# Changes to a minibinder against a mycobacterial PhnB-like protein

The target was a PhnB-like domain-containing protein from the Mycobacterium ulcerans group. Its site comprised an accessible strand flanked by a helix and loops rich in aromatic residues.

Target sequence: MISGTFVLDGVRFIGINGGPQFSFTEAVSFAVNCKDQDEVDYYWDRLTQGGEQSQCGWCKDRFGLSWQIVPDRLYELLSDPDPARAAAATTAMLGMRKIVVAELEEAVNAAGELTR

Starting minibinder, 94 residues: GKSIEEAIEEMIEMISKRTGEKKDLRVHVLFKPGNPIEELIELAKRLARRGLEIIAIFEGLSEEEIKKILEKLGLPELKVAEEESPEVKLFFAR

The predicted pose of the binder on its target:
Amino acid sequence: MISGTFVLDGVRFIGINGGPQFSFTEAVSFAVNCKDQDEVDYYWDRLTQGGEQSQCGWCKDRFGLSWQIVPDRLYELLSDPDPARAAAATTAMLGMRKIVVAELEEAVNAAGELTR
Amino acid sequence: GKSIEEAIEEMIEMISKRTGEKKDLRVHVLFKPGNPIEELIELAKRLARRGLEIIAIFEGLSEEEIKKILEKLGLPELKVAEEESPEVKLFFAR
């Protein structure tokens, strides 16, 4: 699997012609970086109104567009240099719908205690 | 009714209201056999010009096919992210 990241100077975006819903929701999605749980809760509630909730921070809005609502802390925990702590964060996230930072912290802290 | 761009703008504006500034948004675009590659290239370019960070994910494509897509995206500095990056891991979390 190969992926790439790029950024361009901002210019007006023009929507694509509508194709089958599955093509866009499978091929295009969005991620929102949130500074804390209040932002996660705010965007999760608004984006899922008239849409649907899914796993691991994923949801669909009322237009069928896929979004992932991600607290900055999750990136930090998934990148923990201690493999046991990073694995605990991953396992906890896989059991969630909306991401809950406190639950991530609890799982990671418990893993750190086991390695004492 | 509403075009896809108008729907995206509406959701971006709703998201931005909490901070009073445009939020950092990343757009994942999956390039694989069976996906509408040319339409996705044009969409990615339009969203990138709006200032969104684009994460291009390539699956099941040859190096030559990927090179052609990168050329059409017109990016002077595109780096292939490793599979281990948090962005890729989160994209595949289900």

All structures and outcomes here were computed predictions, untested by experiment.

At the start, the binder's first strand paired through backbone hydrogen bonds with target Ala27, Ser29 and Ala31. Its first helix lay across target Tyr43, Leu47, Phe63 and Trp67, and its last helix reached target Trp58 and Tyr75. Each mutant was made from, and compared with, the best design so far, called the parent. Residues belong to the binder unless marked as the target's.

## Val27Thr, Glu39Leu, Ile55Gly and Phe58Tyr

Val27, in the first strand, packed against target Phe30. Phe58 grazed the target's N-terminus, while Glu39 and Ile55 made no steady contact. The modelled interface deteriorated sharply, leaving no reliable pose. A polar group beside target Phe30 or a flexible glycine in the second strand could have been responsible.

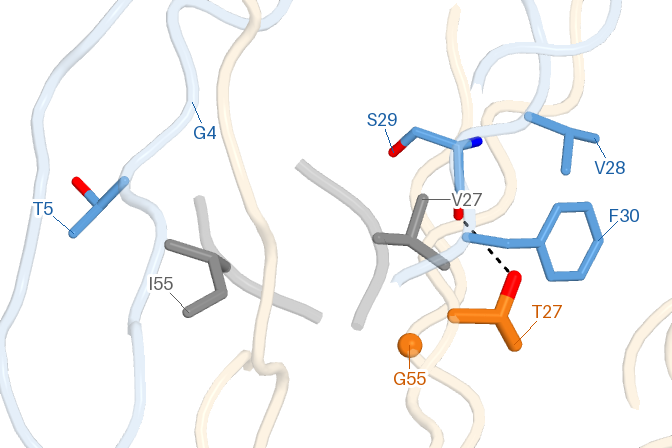
Val27Thr and Ile55Gly with target Gly4, Thr5 and Phe30, showing old side chains in gray, new ones in orange and target residues in blue. Each close-up shows one of several predicted models, with close polar atoms joined by dashes; a bond that most other predictions lack is treated as absent in the text.

## Arg26Asn, Lys45Glu, Ile54Arg and Val88Leu

Arg26 hydrogen-bonded to target Ala31, Asn33 and Tyr75, and second-strand Ile54 touched target Phe6. Lys45 brushed target Leu8, and Val88 had no steady partner. The set was computed to be unfavorable. Asn26 kept only the backbone bond, and Arg54 left target Phe6, perhaps because a charge suited that nonpolar spot poorly.

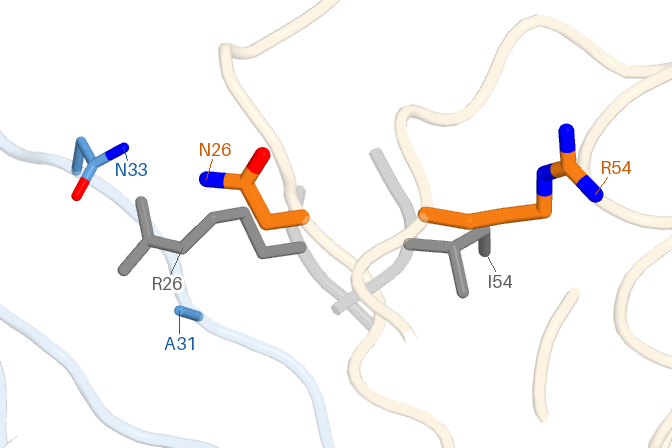
Arg26Asn and Ile54Arg with target Ala31 and Asn33, the old binder overlaid on the new pose.

## Val27Tyr

This change alone replaced the valine resting on target Phe30. It was computed to be highly unfavorable. The binder could no longer be placed with confidence, suggesting that the paired strands left too little room for a tyrosine ring.

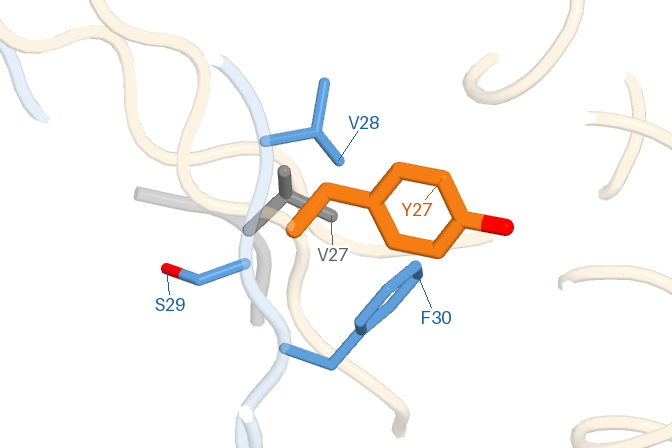
Val27Tyr with target Val28, Ser29 and Phe30.

## Ile15Asn

Ile15, in the first helix, lay against target Tyr43, Leu47 and Trp67. The modelled interface held about level. Asn15 retained only packing with target Tyr43, a loss of contact that the outcome did not reflect.

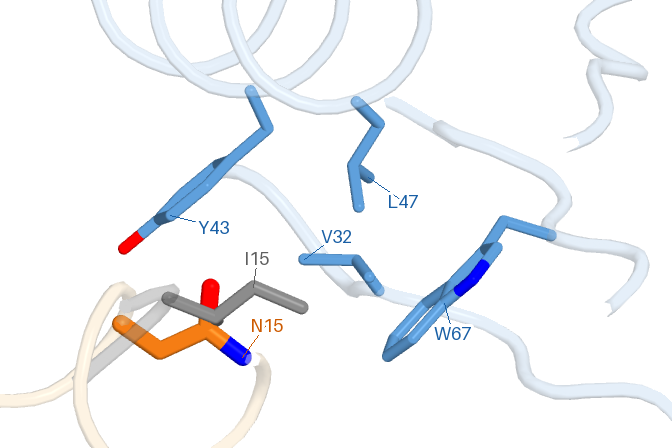
Ile15Asn with target Val32, Tyr43, Leu47 and Trp67.

## Leu47Trp

The binder's Leu47, in its second helix, had no steady target contact. Tryptophan was computed to be roughly neutral. It reached target Val28 as Leu43 lost that contact, so one may simply have replaced the other.

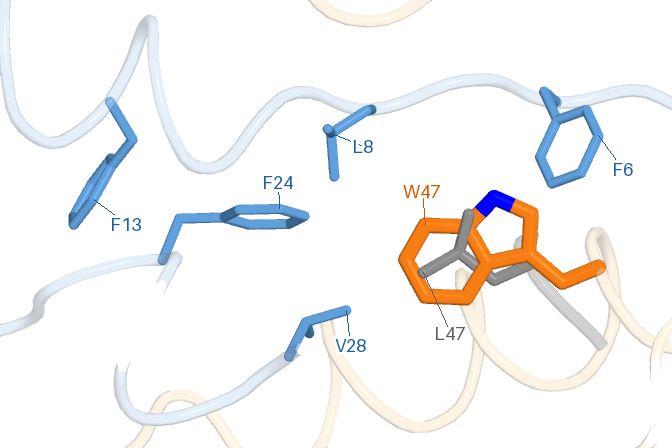
Leu47Trp with target Phe13, Phe24 and Val28.

## Arg46Val, Ile54Tyr, Ala81Leu and Pro86Asn

Arg46 rested on target Phe13 and Ile54 on target Phe6, while Ala81 and Pro86 only skimmed the surface. With these changes the modelled interface deteriorated. None of the new residues made steady contact. Lost packing on the two rings may have mattered, though no change was isolated.

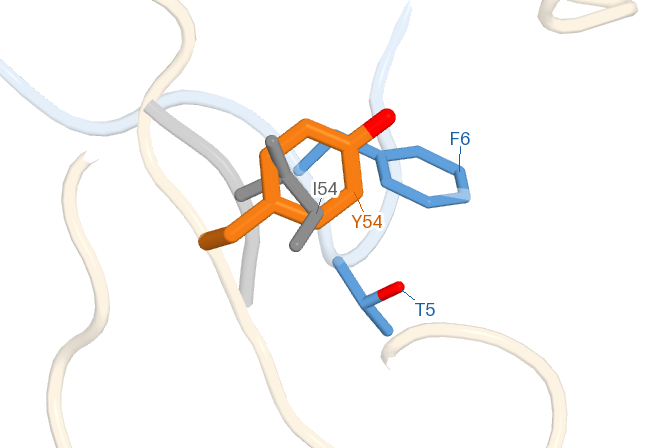
Ile54Tyr with target Thr5 and Phe6, the old binder overlaid on the new pose.

## Arg18His

Late in the first helix, Arg18 stretched along target Glu39, Tyr42 and Tyr43. Histidine made little computed difference. The shorter side chain touched only target Tyr42, so arginine's reach appeared dispensable.

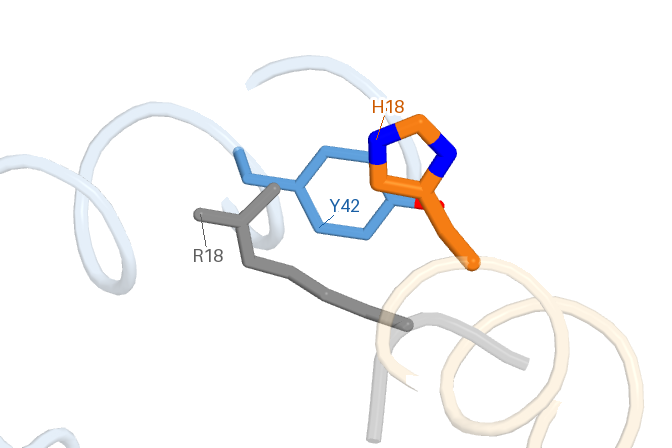
Arg18His with target Tyr42, the old binder overlaid on the new pose.

## Phe91Tyr

Phe91, in the last helix, leaned on target Trp58. The mutant was predicted to be on a par with the parent. Tyr91 had no steady contact and Leu90 lost some of its own, hinting that this helix contributed little.

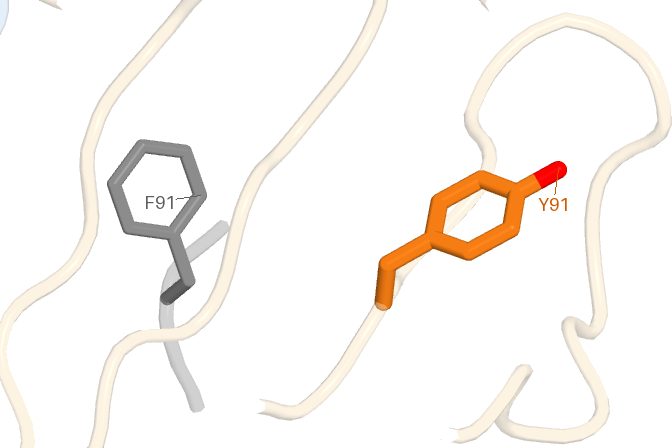
Phe91Tyr, the old binder overlaid on the new pose, with no target residue near enough to draw.

## Arg49Lys

Arg49, in the second helix, lightly touched target Leu8, Asp9 and Gly10. The modelled interface neither improved nor deteriorated. Lysine kept the charge without making steady contact, consistent with a peripheral position.

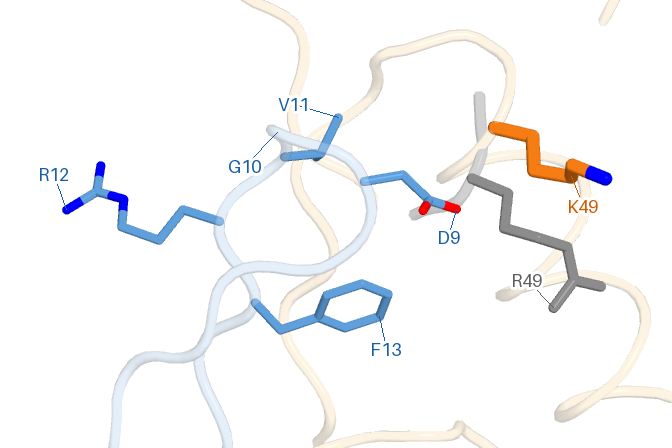
Arg49Lys with target Asp9 through Phe13.

## Ile4Tyr, Asn35Glu, Arg49Lys and Arg50Pro

Ile4, early in the first helix, met target Phe24. Asn35 and Arg49 made glancing contacts, and Arg50 no steady one. Together the changes were computed to be about neutral. Tyr4 settled on target Leu65 instead, plausibly an even trade of nonpolar partners.

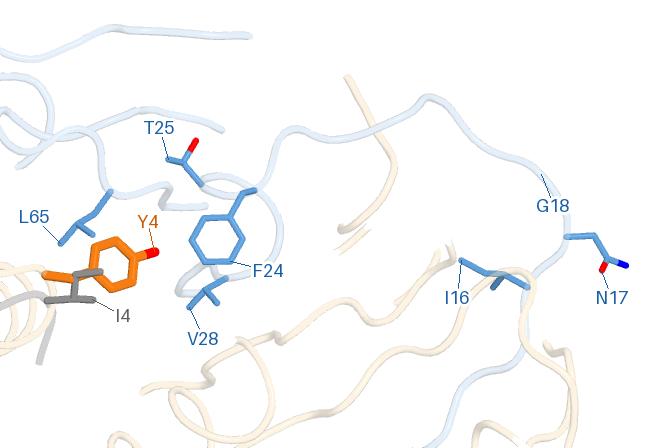
Ile4Tyr with target Phe24, Val28 and Leu65.

## Val27His, His28Thr, Leu47Thr and Gly51Phe

Val27 sat on target Phe30 and His28 hydrogen-bonded to target Ser29, whereas Leu47 and Gly51 lacked steady partners. A severe deterioration of the modelled interface followed. No dependable pose emerged. As with the earlier Val27 replacements, disturbed strand packing was a likely cause, though the other changes could have contributed.

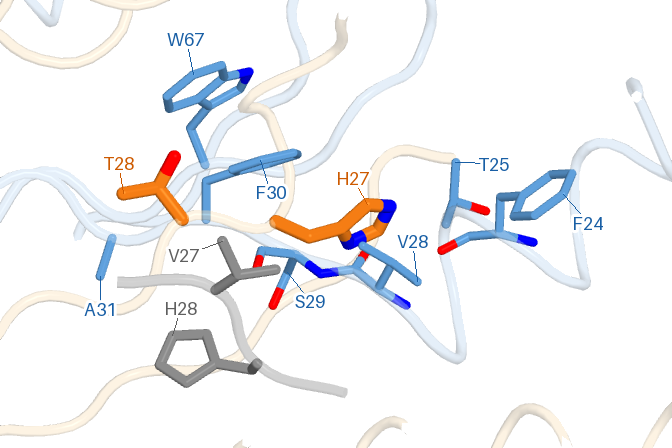
His28Thr and Val27His with target Ser29, Phe30 and Ala31, the mutant overlaid on the earlier design's pose.

## Arg94Phe

The C-terminal Arg94 lay against target Trp58. Phenylalanine left the modelled interface about as good as before. It touched the same ring, suggesting that this contact needed no charge.

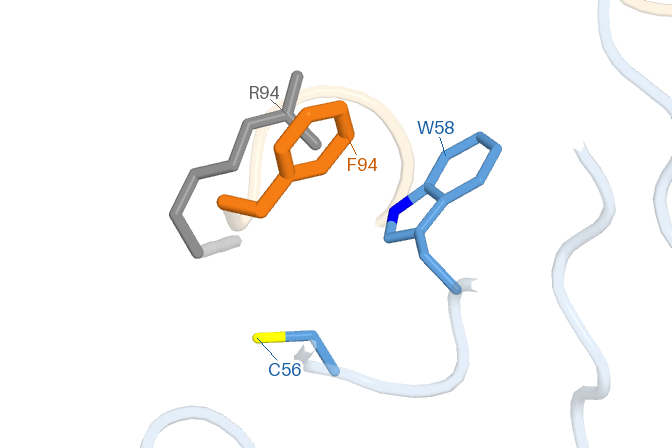
Arg94Phe with target Cys56 and Trp58.

## Ile66Phe

Ile66, in the third helix, just reached target Ile2. The computed effect was negligible. Phe66 found no steady partner, so its extra bulk probably fell outside the interface.

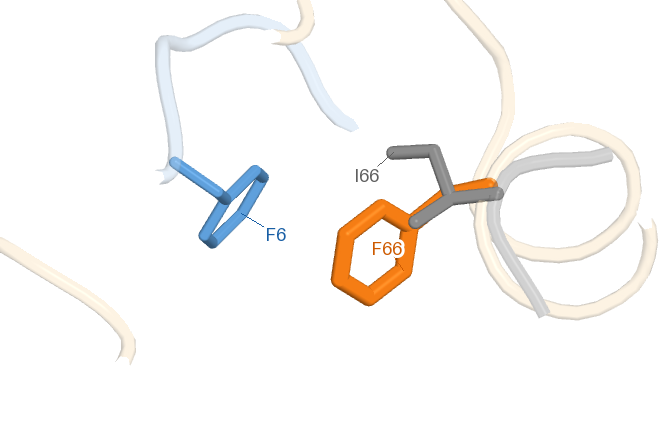
Ile66Phe with target Phe6, the old binder overlaid on the new pose.

## Leu25Ile

Leu25, at the start of the first strand, contacted target Val32. The modelled interface improved, and this mutant became the parent. In a shifted pose, Ile25 met target Phe30 and Arg94 hydrogen-bonded to the backbone of target Glu26. Isoleucine branches at its beta carbon and favors strand geometry, which may have steadied the pairing.

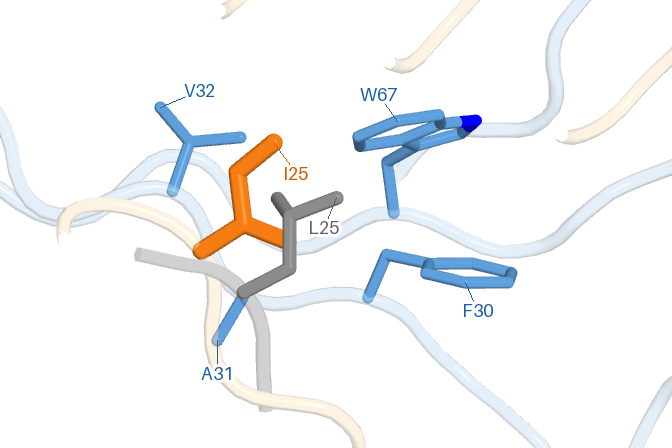
Leu25Ile with target Phe30, Val32 and Trp67.

## Ile8Val, Arg18Val, Thr19Lys and Val27Leu

Ile8 and Val27 shared target Phe30, with Ile8 also on target Leu65. Arg18 lay along target Tyr42 and Tyr43, and Thr19 grazed the same helix. The combination was computed to be strongly unfavorable. Val8 and Leu27 kept their partners, while Val18 held only target Tyr42. These contacts hardly explained so large an effect, although leucine may have fitted the strand interface poorly.

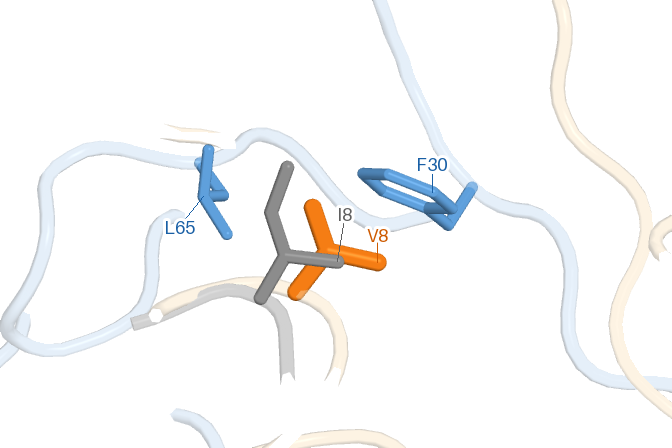
Ile8Val with target Phe30 and Leu65, the old binder overlaid on the new pose.

## His28Phe

His28 paired with target Ser29 through its backbone. This change was computed to be essentially neutral and was not kept. Phe28 preserved the pairing and packed against target Phe13 and Ser29, gains possibly offset by hydrogen bonds lost at Arg26 and Arg94.

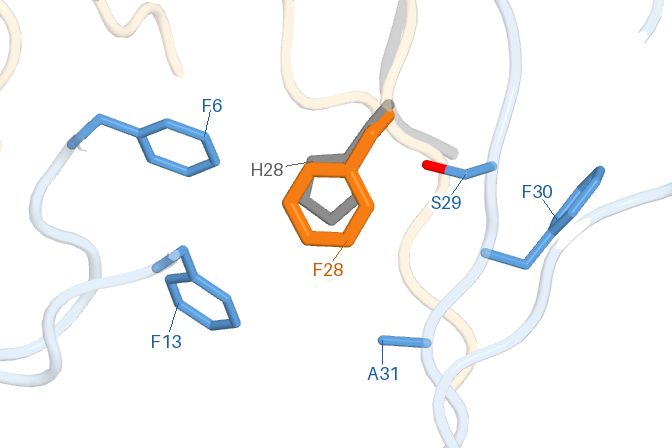
His28Phe with target Phe13 and Ser29, the old binder overlaid on the new pose.

## Glu5Pro, Ile12Glu, Arg26His and Leu43Glu

In this parent Glu5 had no steady contact, and Ile12 brushed target Phe30 and Trp67. Arg26 bonded to target Ala31 and Tyr75, and Leu43 touched target Val28. The modelled interface deteriorated greatly. His26 kept the backbone bond, but the other new residues made no steady contact, and Ile4, Ile8 and Met11 lost packing. Proline in a helix and charges at formerly hydrophobic positions may have disturbed the fold.

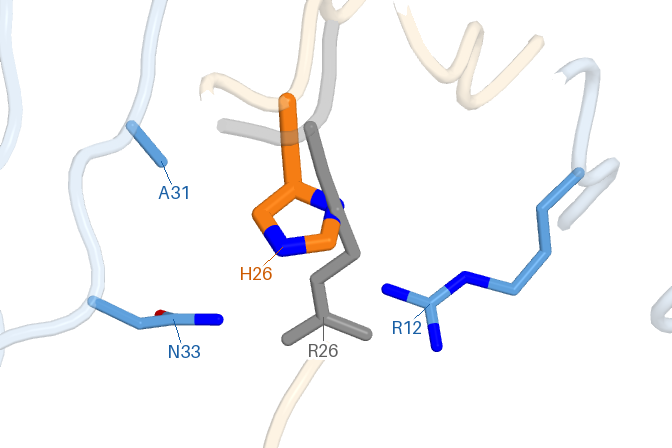
Arg26His with target Arg12, Ala31 and Asn33, the old binder overlaid on the new pose.

## Ser3Glu, Ile4Leu, Glu39Ile and Glu87Asp

Ile4 contacted target Phe24 and Leu65, Glu87 skimmed target Tyr75, and Ser3 and Glu39 had no steady partners. This mutant was computed to be unfavorable. Leu4 kept only target Phe24, and Pro86 and Arg94 lost contacts, but these small differences gave no clear explanation.

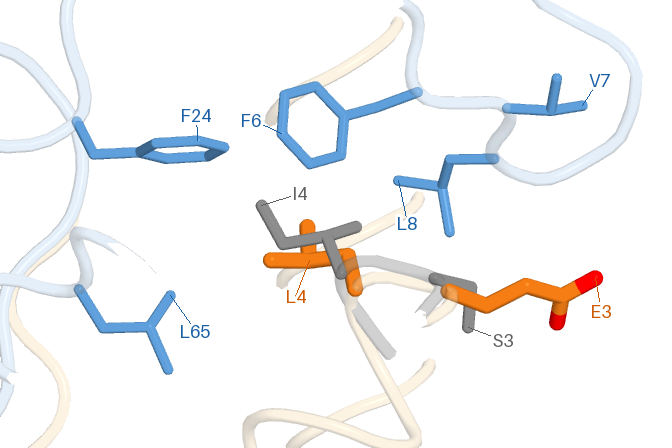
Ile4Leu and Ser3Glu with target Phe6, Phe24 and Leu65.

## Ile4Leu, Met11Gln, Arg26Glu and His28Phe

Ile4 touched target Phe24 and Leu65, and Met11 sat among target Leu47, Asp61, Phe63 and Trp67. Arg26 and His28 paired with the target strand, Arg26 also bonding to target Tyr75. The modelled interface improved, and all four changes were kept.

Gln11 hydrogen-bonded to target Asp61 while still packing against target Phe63 and Trp67. Phe28 spread over target Phe24, Ser29, Phe30 and Ala31, Glu26 retained the backbone bond, and Leu4 only grazed target Leu65. Glutamine's amide may have suited the aspartate better than methionine did. No single change could be credited, however, and His28Phe alone had been neutral.

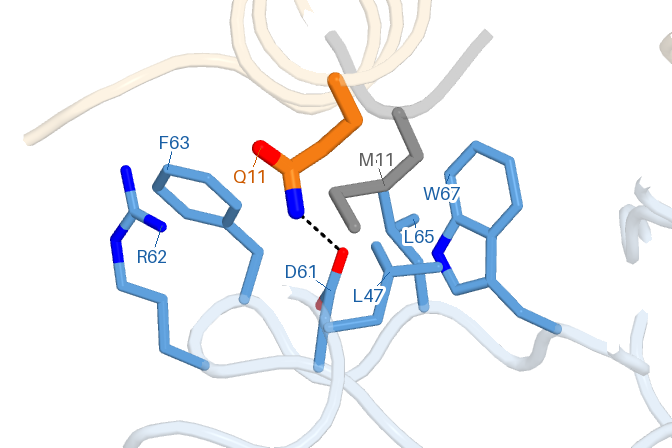
Met11Gln with target Leu47, Asp61, Phe63 and Trp67.

## Ile4Leu, Met11Gln, Leu25Ile, Arg26Glu and His28Phe together

That last mutant was the best overall. Its modelled interface was confidently predicted and had improved greatly over the start.

Final sequence: GKSLEEAIEEQIEMISKRTGEKKDIEVFVLFKPGNPIEELIELAKRLARRGLEIIAIFEGLSEEEIKKILEKLGLPELKVAEEESPEVKLFFAR

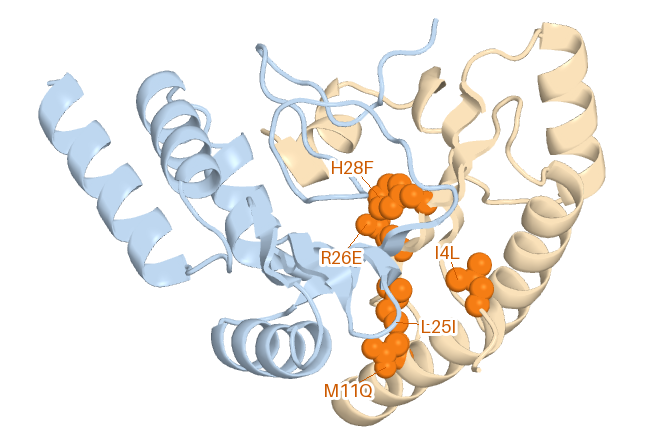
The final complex, with the target pale blue, the binder pale orange and side chains that differ from the start as orange spheres.

The predictions favored a binder strand whose backbone at positions 26, 28 and 30 paired with target Ala31, Ser29 and Ala27, extended by Asp24 opposite target Asn33. They preferred isoleucine to leucine at 25, although its contact with target Phe30 did not persist, and a compact valine at 27. Glutamate at 26 and phenylalanine at 28 were favorable only as part of a group.

The first helix carried most of the remaining modelled interface. Nonpolar Ala7, Ile8, Met14 and Ile15 covered the patch around target Phe30, Tyr43, Phe63 and Trp67, Glu10 formed a salt bridge with target Arg62, and Gln11 offered target Asp61 a polar partner. Asparagine at 15, histidine at 18 and single changes near the C-terminus were tolerated.

Above all, the predictions disfavored replacing Val27: every mutant that did so deteriorated greatly, though only tyrosine was tested alone. With less certainty, since the changes came in groups, they also argued against arginine or tyrosine at 54, charges at 12 and 43, proline in the first helix and glycine in the second strand.